# Side-chain substitutions in an antibody Fv against a DUF4911 protein

The target was a DUF4911 domain-containing protein from Negativicutes.

Target sequence: MEDSYVYFKISPEHTNYVNRILEGYEYLGVMTTVDRTEGICMVRSTPDTAPLVREILSSLPIELTLVEAV

Starting Fv, numbered sequentially along each chain: VH: QVQLVQSGAEVKKPGASVKVSCKAFGYTLTDYNLHWVRQAPGQGLEWVGWIMRESGFTRYAQKFQGRVTMTRDTSISTAYMELSRLRSDDTAVYYCAREIPNNDYGFGSWGQGTMVTVSS VL: DIQMTQSPSSVSASVGDRVTIACQASQYIFDFLNWYQQRPGKAPQLLIYKASTLHSGVPSRFSGSGSGTDFTLTINSLQPEDFATYYCQQSGFDPLTFGGGTKLEIK

Backbone model:
Amino acid sequence: MEDSYVYFKISPEHTNYVNRILEGYEYLGVMTTVDRTEGICMVRSTPDTAPLVREILSSLPIELTLVEAV
Amino acid sequence: QVQLVQSGAEVKKPGASVKVSCKAFGYTLTDYNLHWVRQAPGQGLEWVGWIMRESGFTRYAQKFQGRVTMTRDTSISTAYMELSRLRSDDTAVYYCAREIPNNDYGFGSWGQGTMVTVSS
Amino acid sequence: DIQMTQSPSSVSASVGDRVTIACQASQYIFDFLNWYQQRPGKAPQLLIYKASTLHSGVPSRFSGSGSGTDFTLTINSLQPEDFATYYCQQSGFDPLTFGGGTKLEIK
Repeated sequence: MEDSYVYFKISPEHTNYVNRILEGYEYLGVMTTVDRTEGICMVRSTPDTAPLVREILSSLPIELTLVEAV
Repeated sequence: QVQLVQSGAEVKKPGASVKVSCKAFGYTLTDYNLHWVRQAPGQGLEWVGWIMRESGFTRYAQKFQGRVTMTRDTSISTAYMELSRLRSDDTAVYYCAREIPNNDYGFGSWGQGTMVTVSS
Repeated sequence: DIQMTQSPSSVSASVGDRVTIACQASQYIFDFLNWYQQRPGKAPQLLIYKASTLHSGVPSRFSGSGSGTDFTLTINSLQPEDFATYYCQQSGFDPLTFGGGTKLEIK
């Protein structure tokens, strides 16, 4: 279950940007804000899609840090 | 030093397909995302699509969706772009381009280009 | 799609001049903006990425500025090798898109 959730930290100004990018990749998961102040977000993906979600996020032209579950 | 070496010029008739190769030297093909960009004679640059470094997942510009396929063979460090159902307005130089390190977003290494001419 | 509009489409200048080239995005793109130089018959070369960061090996006479929708490339003290075509590119949103180019010609 936790292996299917992808947590990451970004500047809050990029939240809508990341969501727009993920929406362009159908079937990968749904993004949720976990901590608006700290910029912690999560994608509810599946074990099969989580690796691709991580690769997409790490390829974006923003500062983004994959983090542990909160 | 990083180098991208592309296959030679091609002349095709409308309706045919072309497959352009891009051989990578000086880096591991699966460590960086690779893009394809074209330039019609006397015109500007147009992005065709990309292949992701780890998974090999591909995204294409909408105007090429259904006509372009990007692949790679990591055993020979070579990427490919195949464009089908060619039209005269596909006449262009096609470039492969690699992103700079650290996801810093620019295309820092380019192939020399492959001229594809589509004529009836 | 995000349209990138460059101006001017061409400019004539002399060695030693200062030149500025503008690029405007049709949508907000943060600092996801790159600049390329293309000499005739050659592949493009990266000059600036993330709006203002010089690529390795690019002379300091080149600089970039701007964010959001309005961006500028500045070339201080033009050299003979700077006569080329320059393109901006947004790199944040699919499809990636380039400006129409600015041809810098010798006066």

All structures and outcomes were computed rather than measured, with each effect derived by comparing predicted interfaces.

## Polar contacts and the heavy-chain loops

The first step combined heavy R53→L + light Q27→Y. The arginine, in CDR-H2, had made a backbone hydrogen bond to target E55 and also bonded to target S58 and S59, while the CDR-L1 glutamine had bonded to target R20. As long as both mutations were included, the binder was predicted to fall far short of the parent sequence, meaning the best design up to that point. No reliable pose emerged. Lost hydrogen bonding was a plausible cause, although neither mutation could be blamed separately.

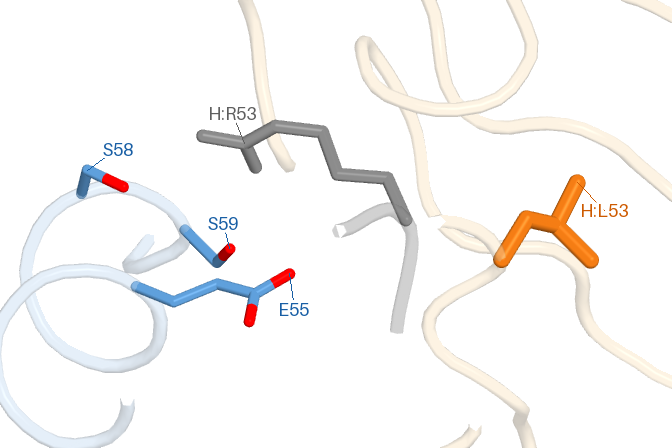
Heavy R53→L laid onto the parent pose near target E55, S58 and S59, with the old side chain gray, the new one orange and target residues blue. Each close-up shows one of several predicted models, with close polar atoms joined by dashes; the text goes by what most predictions agree on, which may be fewer bonds.

Heavy N102→P changed a CDR-H3 residue that had no persistent contact with the target. The mutation was predicted to leave the binder holding the target more tightly, and it entered the parent sequence. The proline only grazed target S59, and heavy Y105 lost its packing against target L60, so the contacts did not explain the gain. Proline may have restricted the loop to a suitable shape.

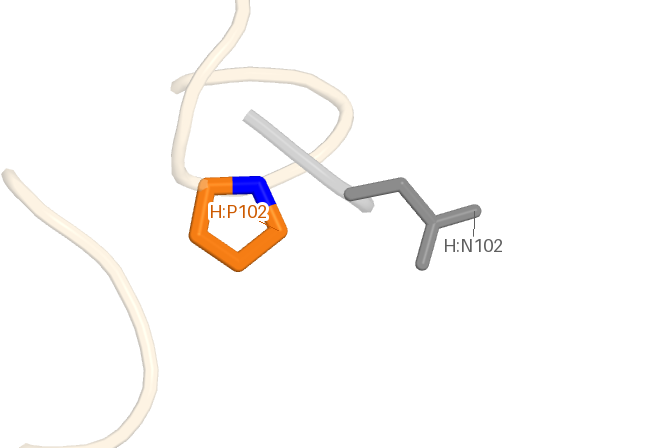
Heavy N102→P, with the earlier binder laid onto the new pose.

## The aromatic contacts of CDR-L1 and the heavy-chain surface

Heavy N33→S + light F30→L replaced a CDR-H1 asparagine that had hydrogen-bonded to target S59 and a CDR-L1 ring that had rested against target H14 and Y17. Carrying this pair, the binder was expected to attach less firmly, and the parent sequence was kept. The serine made no lasting contact, and the leucine merely brushed target H14. Both replacements appeared too short to reach their partners properly.

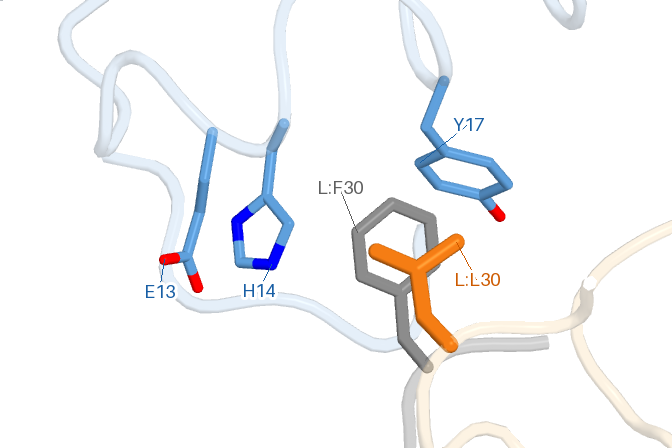
Light F30→L beside target E13, H14 and Y17.

Heavy R53→Y + heavy R59→V exchanged two CDR-H2 arginines, the first bonded to target E55, S58 and S59, the second lying against target Y25. With these mutations included, the binder was predicted to underperform the parent sequence severely. It could not be placed on the target with confidence. Removing positive charge near an acidic target residue may have contributed, as may the loss of arginine's long, flexible reach.

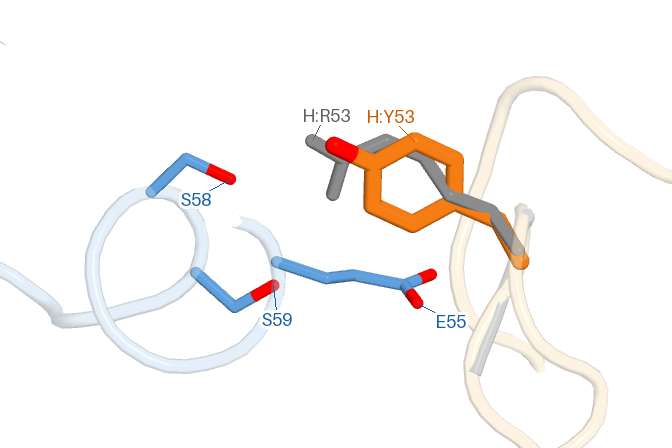
Heavy R53→Y superimposed on the parent pose, with target E55, S58 and S59.

Light F30→L was next made alone, again removing the ring from target H14 and Y17. Judging by the prediction, it left the binder holding the target less tightly, and it was not retained. Only a glancing contact with target H14 survived. This mutation was therefore unfavorable even without heavy N33→S, probably because a branched aliphatic group could not cover the target's histidine and tyrosine as a flat ring did.

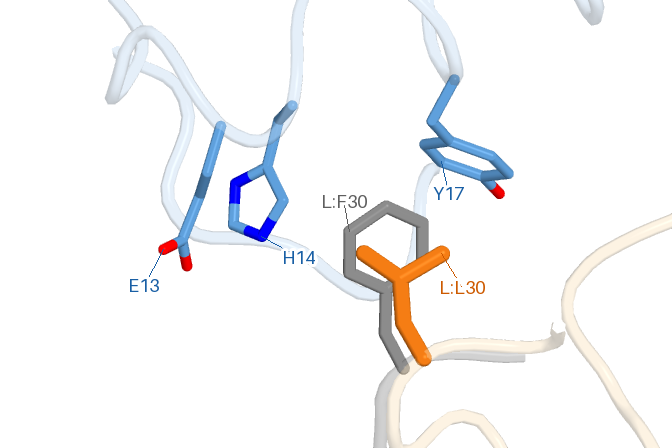
Light F30→L as a single mutation, with target E13, H14 and Y17.

Heavy N33→S + heavy R59→N altered the hydrogen-bonding partner of target S59 and a packing partner of target Y25. Carrying both, the binder was predicted to attach far less firmly, so the parent sequence stood. No dependable complex was obtained. Shortening both side chains may have withdrawn support from separate parts of the site at once.

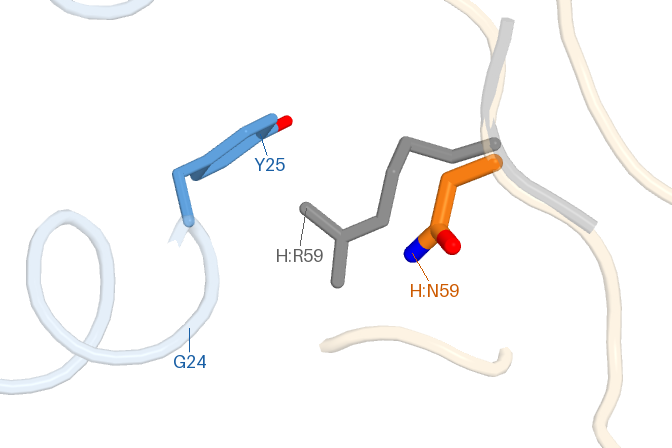
Heavy R59→N laid onto the parent pose near target G24 and Y25.

The next step introduced light F30→Y + F32→M + S91→H. Light F30 had packed against target H14 and Y17, and light F32 against target Y17, P61 and I62, while light S91, in CDR-L3, had just reached target P61. As long as all three were included, the binder was predicted to outbind the parent sequence, which it replaced. The tyrosine kept the same partners, the methionine retained target Y17 and P61 but lost I62, and the histidine remained marginal. These contacts offered no clear reason for the gain, and no single mutation could be credited.

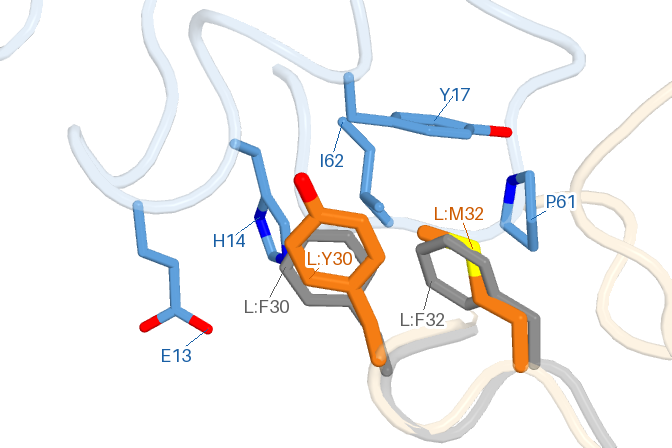
Light F32→M and F30→Y among target E13, H14, Y17, P61 and I62.

## The surfaces around target Y25 and S59

Heavy F57→D replaced a CDR-H2 ring that had lain against target Y25 and L52. The mutation was expected to leave the binder gripping the target far less tightly, and it was set aside. The resulting pose was uncertain. A small, charged aspartate was presumably a poor match for this hydrophobic patch, where it would have to shed water without a compensating positive partner.

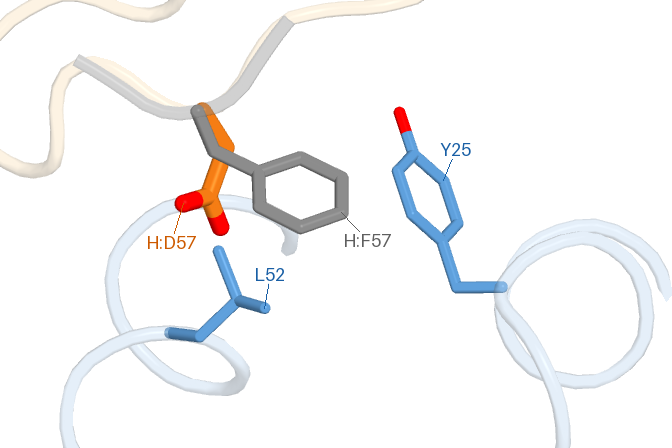
Heavy F57→D superimposed on the parent pose beside target Y25 and L52.

Heavy N33→L + light H91→F put hydrophobic groups in place of the asparagine bonded to target S59 and the histidine skimming target P61. Carrying these mutations, the binder was predicted to attach much less firmly, and neither was kept. It adopted a different pose, with the leucine against target V30 and the phenylalanine faintly touching target Y5, T32, M42 and R44. The shift suggested that the pair suited the original site poorly, perhaps because the leucine side chain could not hydrogen-bond.

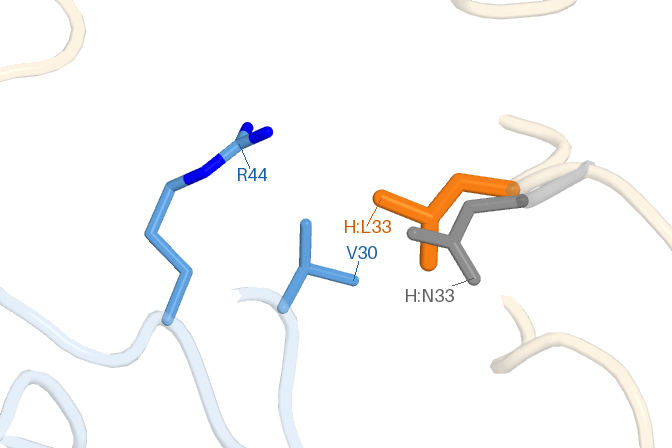
Heavy N33→L near target V30 and R44, with the earlier binder laid onto the new pose.

## CDR-H3 and CDR-L1 around target P61

Heavy D104→N + light M32→T changed a CDR-H3 aspartate that had packed against target S59 and the methionine spanning target Y17 and P61. With this pair included, the binder was predicted to underperform the parent sequence, which remained in place. The asparagine only brushed target L60 and P61, while the threonine kept target P61 but lost Y17. The short, branched threonine probably could not bridge the target's helix and loop.

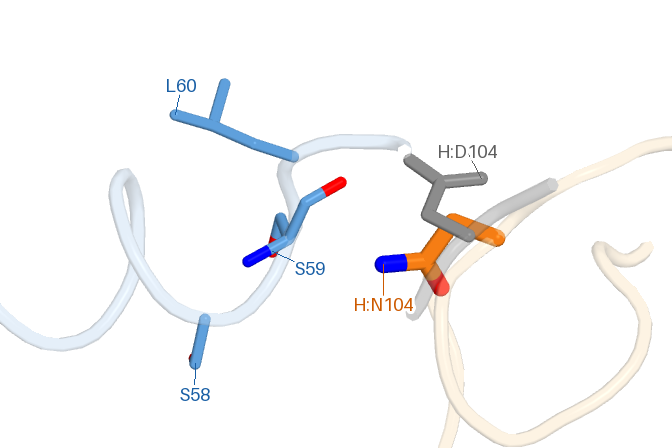
Heavy D104→N beside target S58, S59 and L60.

Heavy D104→N + light M32→F started from the same contacts, the aspartate on target S59 and the methionine on target Y17 and P61. In the prediction, the pair left the binder holding the target more tightly, and both mutations joined the parent sequence. The asparagine packed against target S59 and hydrogen-bonded to the backbone of target S58 and S59, as an amide donor can and a charged carboxylate cannot. The phenylalanine, also the starting residue, covered target Y17, P61 and I62. Comparison with the preceding step favored phenylalanine over threonine, but the gain over the parent sequence could not be divided between the two mutations.

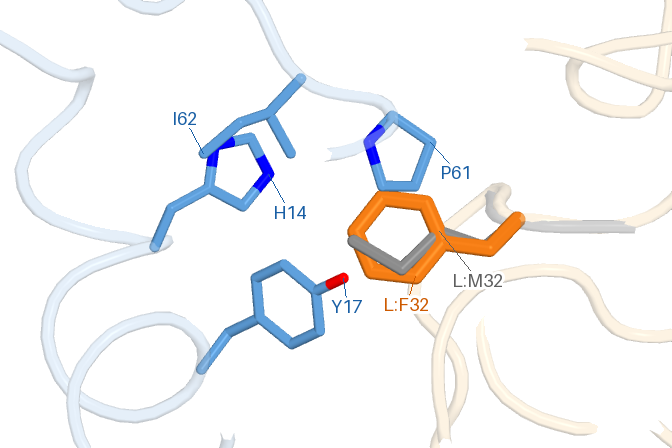
Light M32→F among target H14, Y17, P61 and I62.

## CDR-H2 against target E55

Heavy E54→G + heavy S55→G + light Y30→L involved both chains. Both heavy residues had made backbone hydrogen bonds to target E55; the serine had added a side-chain bond, and the glutamate had packed there despite the like charge. The tyrosine had covered target H14 and Y17. Carrying all three mutations, the binder was expected to attach far less firmly, and they were dropped.

Heavy G55 kept its backbone bond, but heavy G54 scarcely met target E55, and light L30 only grazed target H14. Heavy R53 lost its bonds to target E55, S58 and S59. New contacts from heavy N103 to target I62 and from heavy N104 to the target L60 backbone evidently did not compensate. The glycines may have loosened CDR-H2, adding to the likely cost of the leucine.

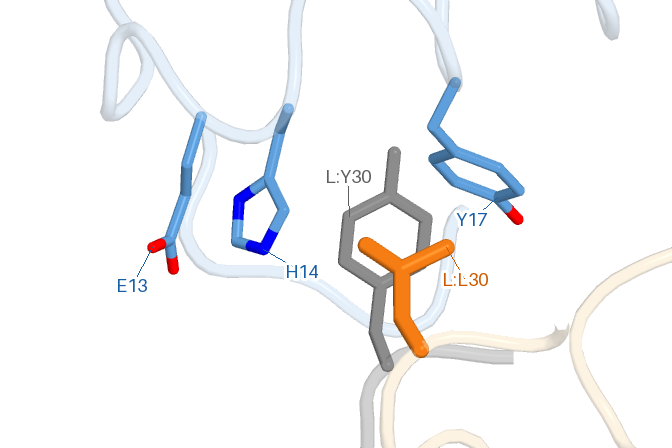
Light Y30→L beside target E13, H14 and Y17.

Heavy M52→L + heavy R53→P replaced the methionine nestled against target Y25, E55 and I56 and the arginine bonded to target E55, S58 and S59. As long as both were included, the binder was predicted to trail the parent sequence by a wide margin. No convincing pose was found. Proline lacks arginine's hydrogen-bond donors and may have distorted the loop, although the leucine's share was unresolved.

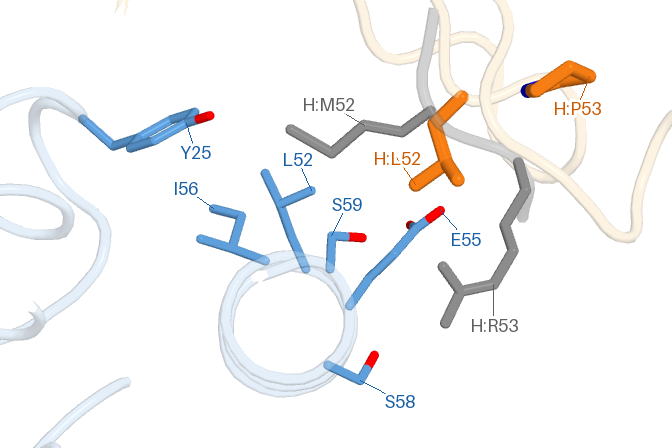
Heavy M52→L + R53→P laid onto the parent pose, with target Y25, L52, E55, I56, S58 and S59.

## The light-chain loops around target Y17 and P61

Light H91→S restored the starting residue at a position that only skimmed target P61. The mutation was predicted to leave the binder holding the target about as tightly, and the parent sequence kept histidine. Serine made the same faint contact, suggesting that neither side chain contributed much in this background.

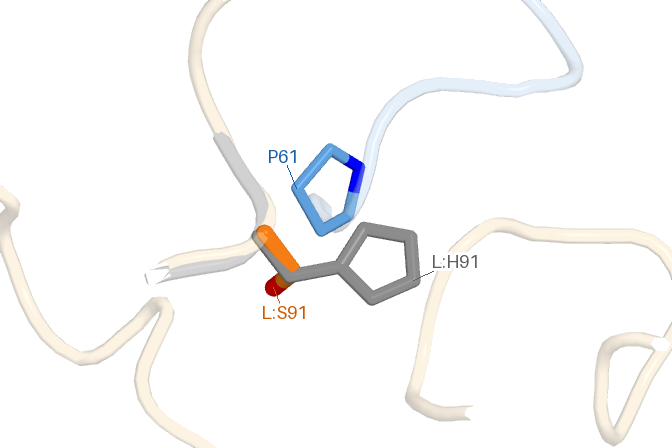
Light H91→S next to target P61.

Light F32→W enlarged the ring that had packed against target Y17, P61 and I62. Carrying tryptophan, the binder was expected to attach less firmly, so phenylalanine stayed. The indole retained those partners and added a hydrogen bond to the target P61 backbone, but light Y30 lost its packing against target Y17. The larger ring may have crowded its neighbor, costing more than the new bond returned.

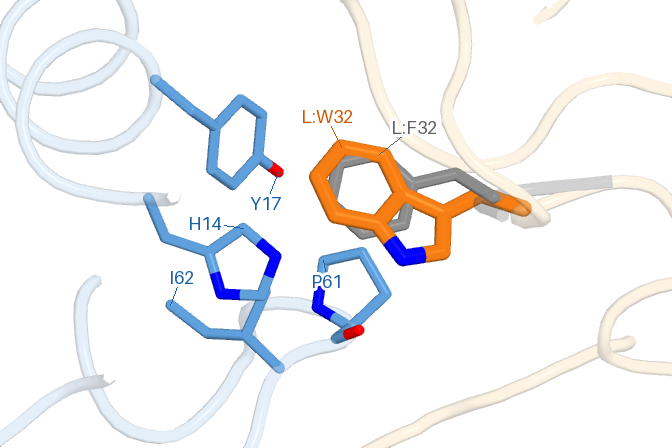
Light F32→W among target H14, Y17, P61 and I62.

In heavy T28→S + light Y30→F + light H91→S, the CDR-H1 threonine had made no stable contact, the tyrosine had covered target H14 and Y17, and the histidine had brushed target P61. With all three included, the binder was predicted to track the parent sequence closely, and it did not replace it. Heavy S28 remained unengaged, light S91 stayed marginal, and light F30 packed against target E13, H14 and Y17. Preserving the ring was apparently sufficient.

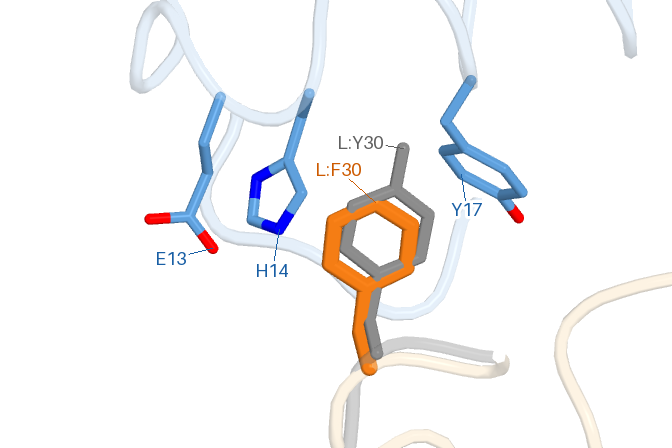
Light Y30→F beside target E13, H14 and Y17.

Light F32→N + G92→E + D94→N altered the ring on target Y17, P61 and I62, a CDR-L3 glycine whose backbone had bonded to target Y17, and an aspartate that had grazed target Y25. These mutations were predicted to leave the binder gripping the target far less tightly, and none was carried forward. The complex could not be modelled reliably. Lost aromatic packing and crowding at the former glycine were both possible causes.

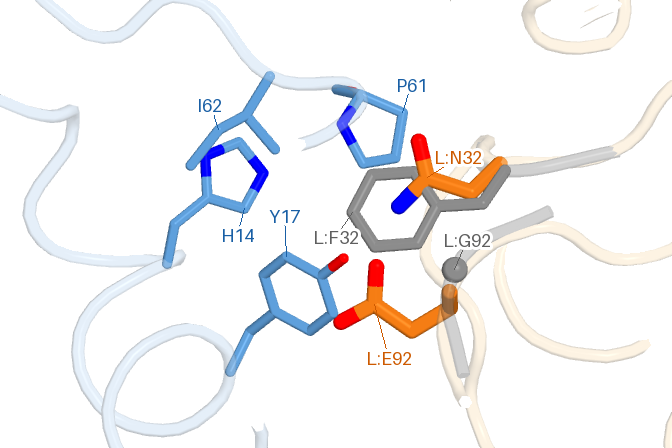
Light F32→N and G92→E laid onto the parent pose, with target H14, Y17, P61 and I62.

Light Y30→F, made alone, removed the hydroxyl from the ring resting on target H14 and Y17. Carrying this mutation, the binder was expected to attach with roughly equal firmness, and the parent sequence was unchanged. Phenylalanine kept both partners and also reached target E13, so the hydroxyl seemed dispensable.

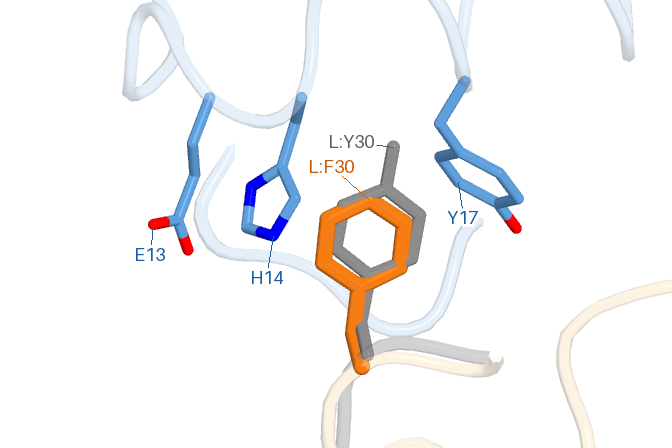
Light Y30→F as a single mutation, with target E13, H14 and Y17.

## The interface as a whole

The best design differed from the start by heavy N102→P + heavy D104→N + light F30→Y + light S91→H. Its interface was modelled with confidence, and its predicted binding was far better than that of the starting Fv.

Final sequence: VH: QVQLVQSGAEVKKPGASVKVSCKAFGYTLTDYNLHWVRQAPGQGLEWVGWIMRESGFTRYAQKFQGRVTMTRDTSISTAYMELSRLRSDDTAVYYCAREIPPNNYGFGSWGQGTMVTVSS VL: DIQMTQSPSSVSASVGDRVTIACQASQYIYDFLNWYQQRPGKAPQLLIYKASTLHSGVPSRFSGSGSGTDFTLTINSLQPEDFATYYCQQHGFDPLTFGGGTKLEIK

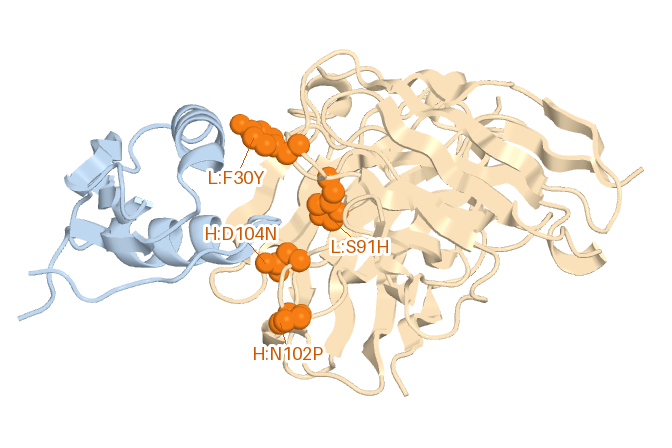
The final complex, with the target pale blue, the binder pale orange and side chains that differ from the start as orange spheres.

The predictions favored a polar heavy-chain surface against target E55, S58 and S59, comprising an amide at heavy 33, arginine at heavy 53 and the hydrogen bonds of heavy E54 and S55. Asparagine at heavy 104 extended this network when paired with light F32. These preferences rested on combined mutations, whereas proline at heavy 102 helped on its own. The patch formed by target Y25, L52 and I56 was met by heavy M52, the heavy F57 ring and the long side chain of heavy R59.

Around target Y17, the predictions favored aromatic rings of moderate size, with phenylalanine or tyrosine at light 30 and phenylalanine at light 32, although methionine there also featured in an improved variant. The light G92 backbone and light F93 completed this surface, and light Q27 bonded to target R20. Light 91 accepted serine or histidine.

Leucine at light 30, tryptophan at light 32 and aspartate at heavy 57 were each disfavored alone. The predictions also argued against combinations that removed heavy N33 or the CDR-H2 arginines, put glycines at heavy 54 and 55, or placed a small polar residue at light 32.